Scientist: The target is a putative 4-hydroxy-4-methyl-2-oxoglutarate aldolase: MEFQTADLCDANESRVKIVSPMFRSYGGRGAFCGRITTLKVFEDNSLVRTALEGPGQGKVLVVDGGGSMRCALVGDQLALLGVKNQWAGVIVYGCIRDSKAIGTMELGVFALGSHPLKSIKKGAGDVDIAVTFGGVTFTPGHFIYADEDGVVVSESSLL

The starting design is a 64-residue minibinder: SNPENKLPPEEEKEYDKQYIKHRLIRALEIGDKEEFRELMRKLVKLLRDDPVALAKILDEIARQ

Predicted starting complex, target first:
Amino acid sequence: MEFQTADLCDANESRVKIVSPMFRSYGGRGAFCGRITTLKVFEDNSLVRTALEGPGQGKVLVVDGGGSMRCALVGDQLALLGVKNQWAGVIVYGCIRDSKAIGTMELGVFALGSHPLKSIKKGAGDVDIAVTFGGVTFTPGHFIYADEDGVVVSESSLL
Amino acid sequence: SNPENKLPPEEEKEYDKQYIKHRLIRALEIGDKEEFRELMRKLVKLLRDDPVALAKILDEIARQ
Repeated sequence: MEFQTADLCDANESRVKIVSPMFRSYGGRGAFCGRITTLKVFEDNSLVRTALEGPGQGKVLVVDGGGSMRCALVGDQLALLGVKNQWAGVIVYGCIRDSKAIGTMELGVFALGSHPLKSIKKGAGDVDIAVTFGGVTFTPGHFIYADEDGVVVSESSLL
Repeated sequence: SNPENKLPPEEEKEYDKQYIKHRLIRALEIGDKEEFRELMRKLVKLLRDDPVALAKILDEIARQ
């Protein structure tokens, strides 16, 4: 499962959508890919926990947090669930916390930034709907590829 | 869908407002003109009958 997003773009120009540059890498895995599953939440990580408690099966969890920079949606406990349950990675349109610990884990974690405050837990949000940010729509079951150069999505596998 | 993941109507409107607000802030930061235009349309549609709330949200975005 080795790839470079630049090579994928060069070989598959008509099949790829490229996410605008916005993410920082926090996980111990600098490149990761898999089938997309999505969440749409706002300052509430209940559904993020529920998703990561489930079997990852090498998938990437795309968390549309609305771009909030006021709290973290993922900390070390949830990231550990991602590792335990075989997720390839988590992409957070929002913030994470516990970045030092997360950086030691075999998990891809991209986010807009870090924030020390936790989110609330009211259980609100949507699961497995199409979400749109960074000029790209992330559709459940499609594919995502992330590395040091960026994030690319496609309807079918590029590998 | 899961009914336990739904907010009461008043809270849902506040949730949508804050979601769109923060999405707009991010679109401005990255210079995504098309996303900004689409989100502004959604914000106006959500708040067209409450111009005070609309003005307040725009004011908050401007302060970012």

How does it sit?

Colleague: Mostly on its first helix. The binder's Tyr15, Gln18, Tyr19 and His22 gather around target Phe42, while its Arg23 and Arg26 lie against target Tyr93. From the binder's opening loop, Asn5 reaches target Leu47 and Gly125, and Leu7 meets target Ala124. All structures and binding effects here are computed, and would need confirming by experiment.

Scientist: What does P3E+Y15L do?

Colleague: Binder Pro3 has no lasting contact, while Tyr15 rests against target Phe42 and hydrogen-bonds to its backbone. The design comes out far behind the start in the prediction, with no reliable placement on the target. Leucine lacks both ring and hydroxyl, a plausible cause, though the two swaps cannot be separated.

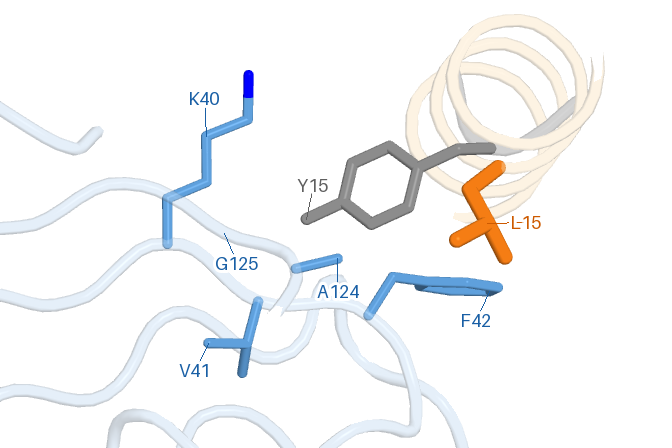
Y15L beside target Val41 and Phe42, with the old side chain gray, the new one orange and target residues blue. Dashes in these pictures mark polar contacts in a single prediction; the text follows the consensus of the predictions, so the two can differ.

Scientist: And Y19M+R26M?

Colleague: Binder Tyr19 sits among target Lys40, Phe42, Asp64 and Gly66, hydrogen-bonding to Asp64. Binder Arg26 bonds to the backbone of target Gly67 and touches Tyr93 and Leu112. The prediction puts this far behind, without a trustworthy pose. Methionine probably replaces neither hydrogen bond.

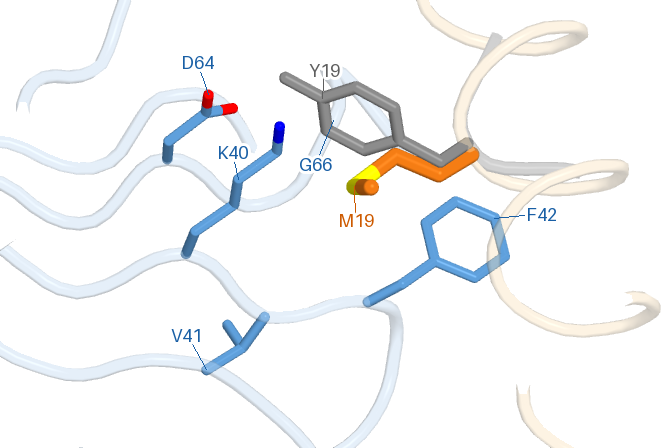
Y19M among target Lys40, Phe42, Asp64 and Gly66.

Scientist: How about R23E+D32Q?

Colleague: Binder Arg23 forms a salt bridge with target Asp64 and also meets Gly66, Tyr93 and the Thr132 backbone. Binder Asp32 grazes target Gly134 and Gly135. This comes out about level, so the start remains the parent sequence, the one each new design builds on. The binder sits differently, with Glu23 pairing with target Lys40 and Gln32 making no regular contact. The new salt bridge may offset the lost one.

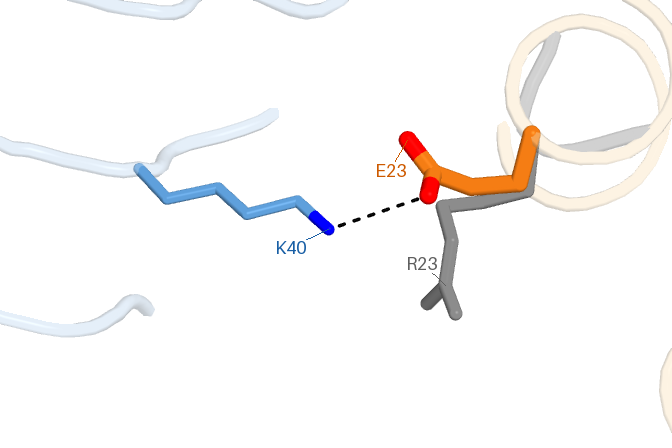
R23E near target Lys40, with the old binder laid onto the new pose.

Scientist: What happens with Y19L+D32H?

Colleague: These replace the binder tyrosine bonded to target Asp64 and the aspartate skimming target Gly134 and Gly135. The design falls far behind in the prediction and finds no convincing position. Leucine cannot hydrogen-bond to Asp64, which seems the likelier problem, although the histidine may contribute.

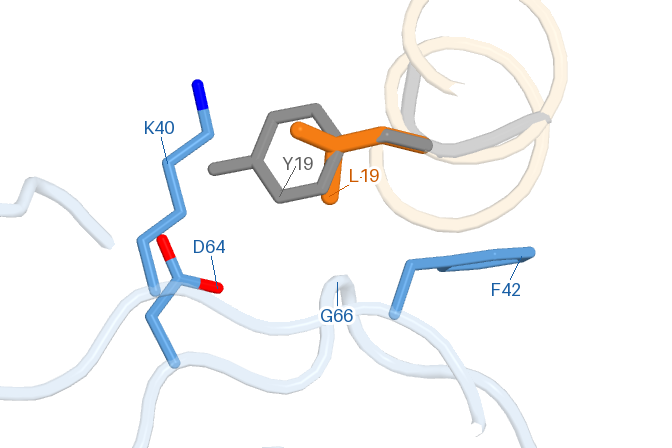
Y19L laid onto the earlier pose, near target Phe42 and Asp64.

Scientist: And L7A+E35L?

Colleague: Binder Leu7 leans on target Ala124, and Glu35, in the second helix, brushes target Phe133. This comes out far behind, with its placement uncertain. Alanine may be too short to hold the loop against the target, or the loss of glutamate may matter more than its light contact suggests.

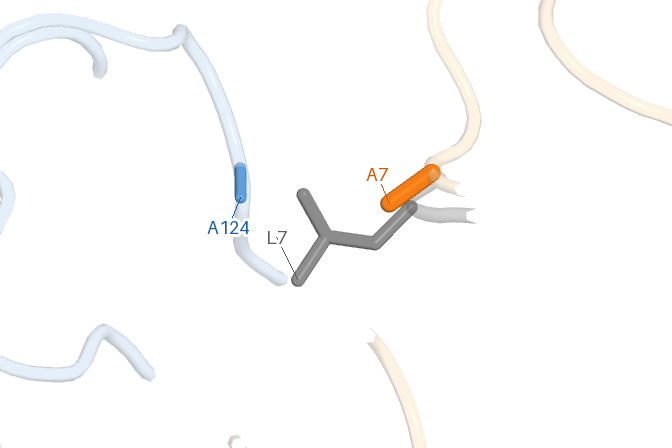
L7A laid onto the earlier pose, beside target Ala124.

Scientist: What about Y15D+E35N?

Colleague: Binder Tyr15 engages both the side and backbone of target Phe42, while Glu35 just reaches target Phe133. Far behind the parent sequence is where the prediction puts it. No dependable pose emerges. Aspartate offers a short, charged group in place of a broad ring, probably a poor match for phenylalanine.

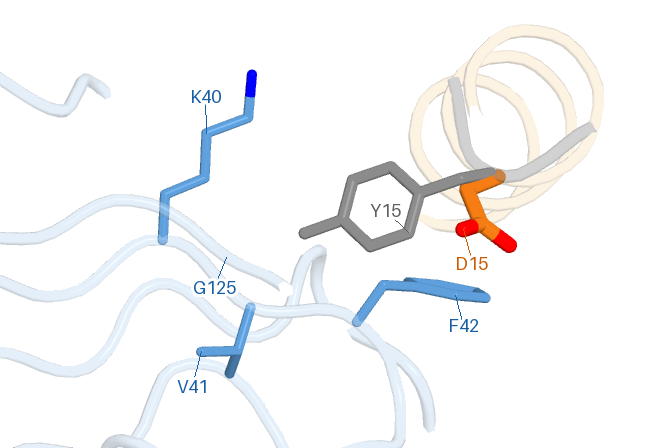
Y15D laid onto the earlier pose, near target Lys40, Val41 and Phe42.

Scientist: How does L7H+Y19H fare?

Colleague: Binder Leu7 covers target Ala124, and Tyr19 spans target Phe42 and Asp64. The pair comes out far behind, with no settled arrangement. Histidine can hydrogen-bond, but it is shorter than tyrosine and more polar than leucine, so it may fit neither site.

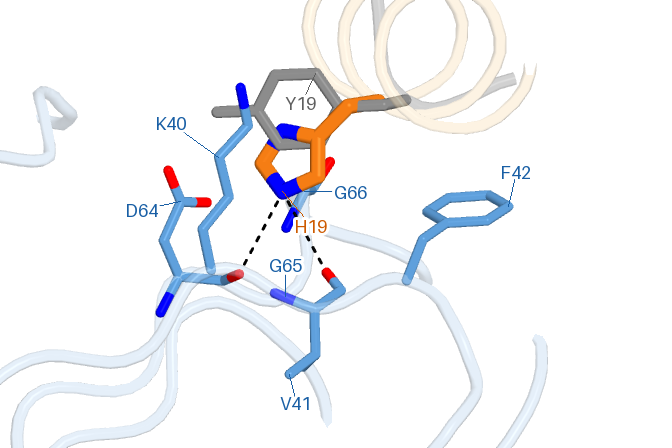
Y19H among target Lys40, Phe42, Asp64 and Gly66.

Scientist: And N5Y+E12Q?

Colleague: Binder Asn5 touches target Leu47 and shares a backbone hydrogen bond with Gly125. Binder Glu12 has no regular partner on the target. This design comes out ahead in the prediction and becomes the parent sequence. Tyr5 keeps the backbone bond and lies across target Leu47, Gly125 and Val127, while Gln12 stays unengaged. Elsewhere, binder Leu7 gains contact with target Lys122, Glu11 forms a salt bridge with that lysine, and Tyr15 reaches target Ala124. The larger ring plausibly seats the loop on a hydrophobic patch, though neither swap appears alone.

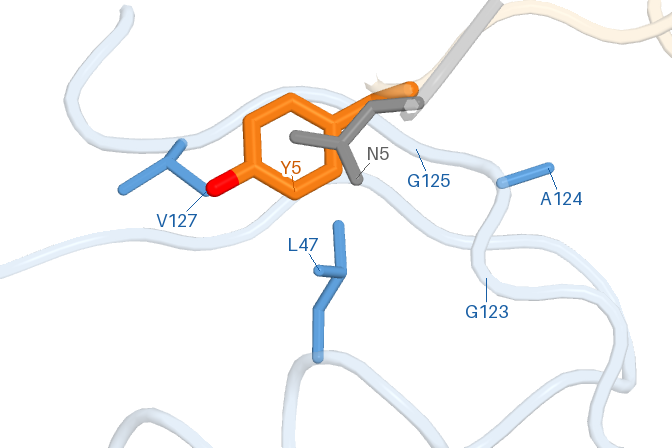
N5Y beside target Leu47, Gly125 and Val127.

Scientist: What does V44R+V52A do?

Colleague: These valines, in the binder's second and third helices, have no consistent contact with the target. The prediction places the design ahead, and both swaps join the parent sequence. Neither new residue engages the target either, so the contacts do not explain the gain.

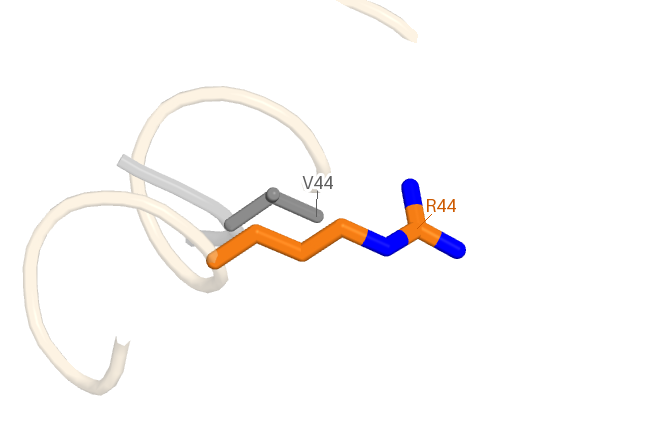
V44R, with no target residue close enough to draw.

Scientist: How about L7N+Y19W?

Colleague: Binder Leu7 now meets target Lys122 and Ala124, and Tyr19 still bonds to target Asp64. This lands far behind in the prediction, without a credible pose. Tryptophan is aromatic but differs in shape and lacks the hydroxyl, while asparagine gives up nonpolar surface. Either could be responsible.

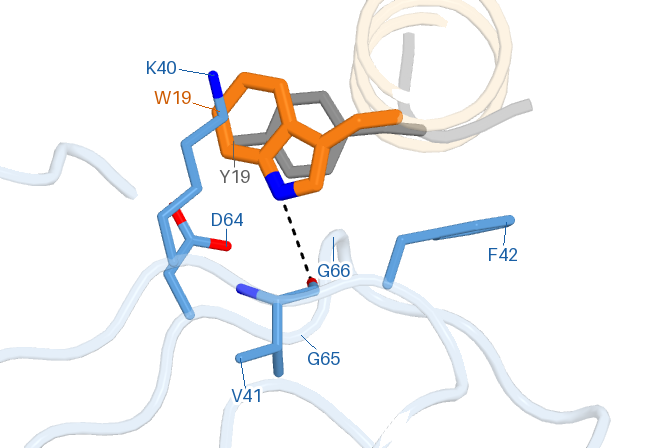
Y19W among target Lys40, Phe42, Asp64 and Gly66.

Scientist: And N2V+Q18V?

Colleague: Binder Asn2 has no persistent contact, and Gln18 lies against target Phe42. The design comes out far behind and cannot be placed with confidence. Valine is short and less suited to a helix, so at position 18 it may lose the contact or unsettle the first helix.

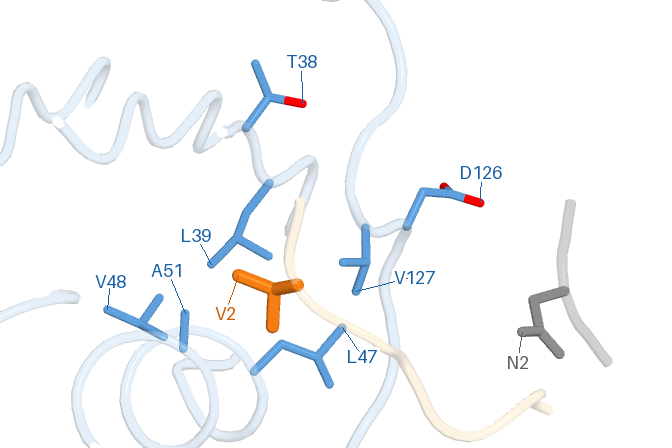
N2V laid onto the earlier pose, near target Leu47, Asp126 and Val127.

Scientist: What happens with H22Y+E35Y?

Colleague: Binder His22 nestles among target Phe42, Ser68 and Arg70, and Glu35 now grazes target Thr132. The predicted result is far behind, with no clear seating. Tyrosine may be too large for the histidine's space, though the second new ring could also interfere.

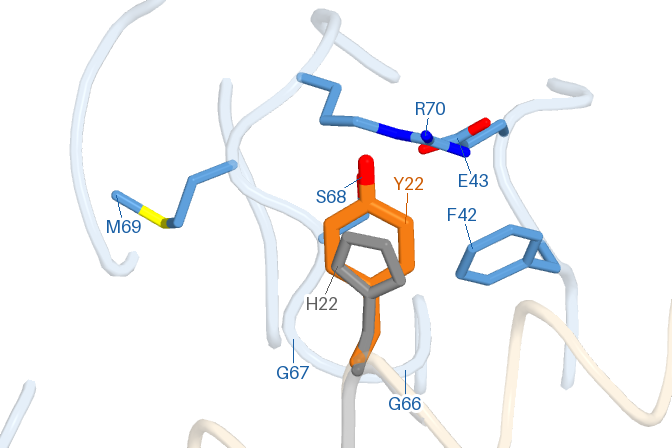
H22Y laid onto the earlier pose, near target Phe42, Ser68 and Arg70.

Scientist: What about Y15L+L28D?

Colleague: Binder Tyr15 touches target Val41, Phe42 and Ala124 and keeps its bond to the Phe42 backbone. Binder Leu28 makes no sustained contact. This comes out far behind, its pose unresolved. Losing the tyrosine is again a suspect, but aspartate could also destabilize the first helix.

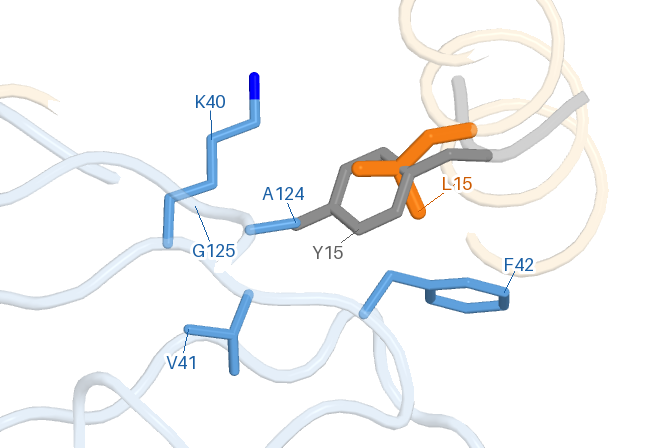
Y15L beside target Val41, Phe42 and Ala124.

Scientist: And Y15F+Q18F?

Colleague: Both binder residues flank target Phe42. In the prediction the design drops far behind, with no reliable placement. Phe15 keeps the ring without the hydroxyl, hinting that the hydrogen bond matters, but crowding by Phe18 would explain the result too.

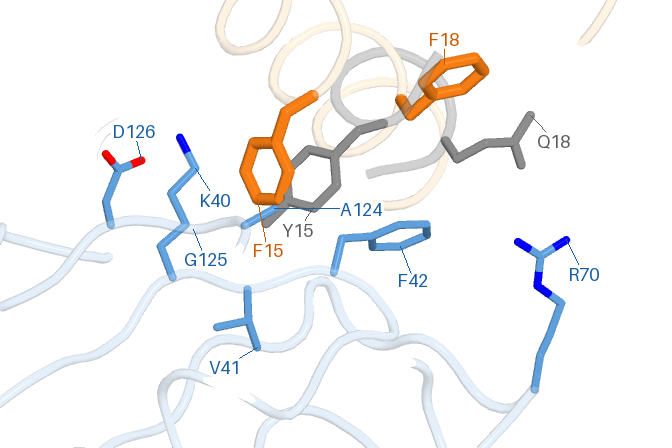
Y15F and Q18F near target Phe42, Arg70 and Ala124.

Scientist: How does R26M+D50N fare?

Colleague: In this parent sequence, binder Arg26 bonds to the backbone of target Gly67 and lies along Tyr93, while Asp50, in a loop, has no fixed target partner. The design comes out behind. Met26 keeps the Tyr93 contact but loses Gly67, Asn50 adds nothing, and binder His22 loses target Ser68 and Arg70. The arginine's hydrogen bond may help hold that stretch of helix in place.

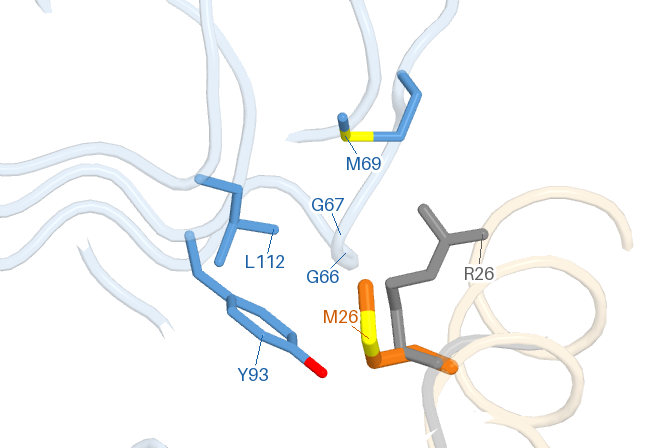
R26M near target Gly67, Tyr93 and Leu112.

Scientist: What does N2Q+Y19L do?

Colleague: Binder Asn2 is unengaged, whereas Tyr19 contacts target Lys40, Phe42, Asp64 and Gly66. The prediction leaves this far behind, with no convincing pose. Since asparagine to glutamine is a mild change, losing the tyrosine is the likelier cause.

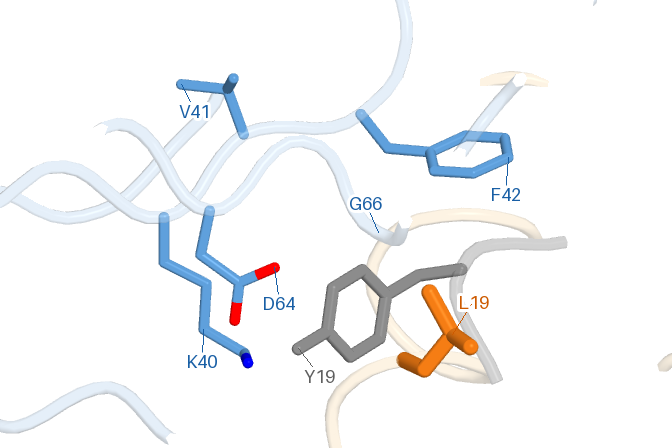
Y19L among target Lys40, Phe42, Asp64 and Gly66.

Scientist: And D32V+E38K?

Colleague: Binder Asp32, in the loop after the first helix, only skims target Gly135, and Glu38 in the second helix has no lasting contact. This comes out ahead in the prediction and becomes the parent sequence. Val32 rests on target Gly134, while Lys38 finds no regular partner. Binder Glu35 now lies against target Phe133 and bonds to the Gly134 backbone, and binder Arg26 regains target Leu112. A small nonpolar side chain may settle against these glycines more easily than a charged one, though the charge reversal at position 38 could share the credit.

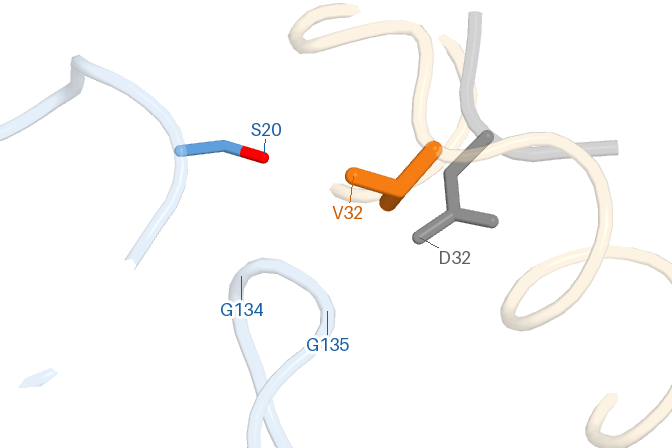
D32V near target Ser20, Gly134 and Gly135.

Scientist: How about Y19L+R26Y?

Colleague: Binder Tyr19 bonds to target Asp64, and Arg26 to the backbone of target Gly67, beside Tyr93 and Leu112. The design comes out far behind, lacking a dependable pose. Leucine cannot make the first bond, and a rigid tyrosine probably cannot mimic arginine in the second.

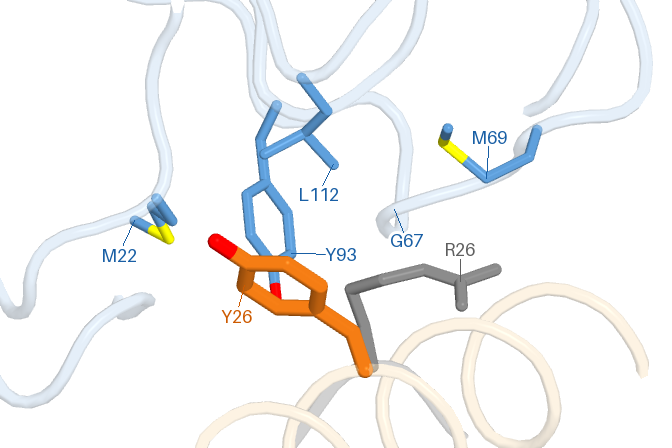
R26Y laid onto the earlier pose, near target Gly67, Tyr93 and Leu112.

Scientist: Which design is best overall?

Colleague: The one carrying N5Y+E12Q+D32V+E38K+V44R+V52A. It comes out far ahead of the start in the prediction, with a confidently modelled interface. Its sequence is: SNPEYKLPPEEQKEYDKQYIKHRLIRALEIGVKEEFRKLMRKLRKLLRDDPAALAKILDEIARQ

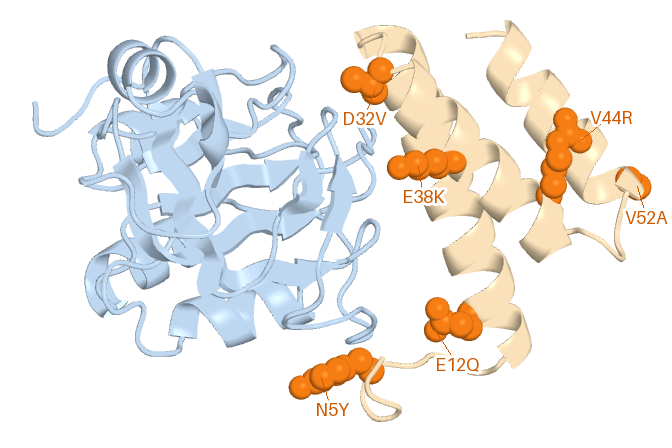
The whole final complex, with the target pale blue, the binder pale orange and side chains that differ from the start as orange spheres.

Scientist: So what does this target want from a binder?

Colleague: The predictions favor keeping the first helix's contacts and extending the interface at either end. At the center, they favor tyrosines at binder positions 15 and 19, with rings against target Phe42 and hydroxyls bonding to its backbone and to Asp64. Binder Gln18 and His22 complete that cluster. Arginine suits position 26, where it reaches the target's Gly67 backbone. Binder Arg23 pairs with target Asp64, although a design with glutamate there comes out level in another pose.

At the edges, the favored binder has an aromatic residue at position 5 over target Leu47 and Val127, and Leu7 and Glu11 beside target Lys122. Its Ile30 meets target Met22 and Tyr93, a small nonpolar residue at 32 covers target Gly134, and its Glu35 bonds to the backbone of target Gly134 and Gly135.

The predictions argue against replacing either central tyrosine, even with another aromatic residue. Designs that alter binder Leu7, Gln18, His22, Arg26 or Glu35 also all fall behind. Because every swap comes paired with another, these preferences for single positions remain inferences.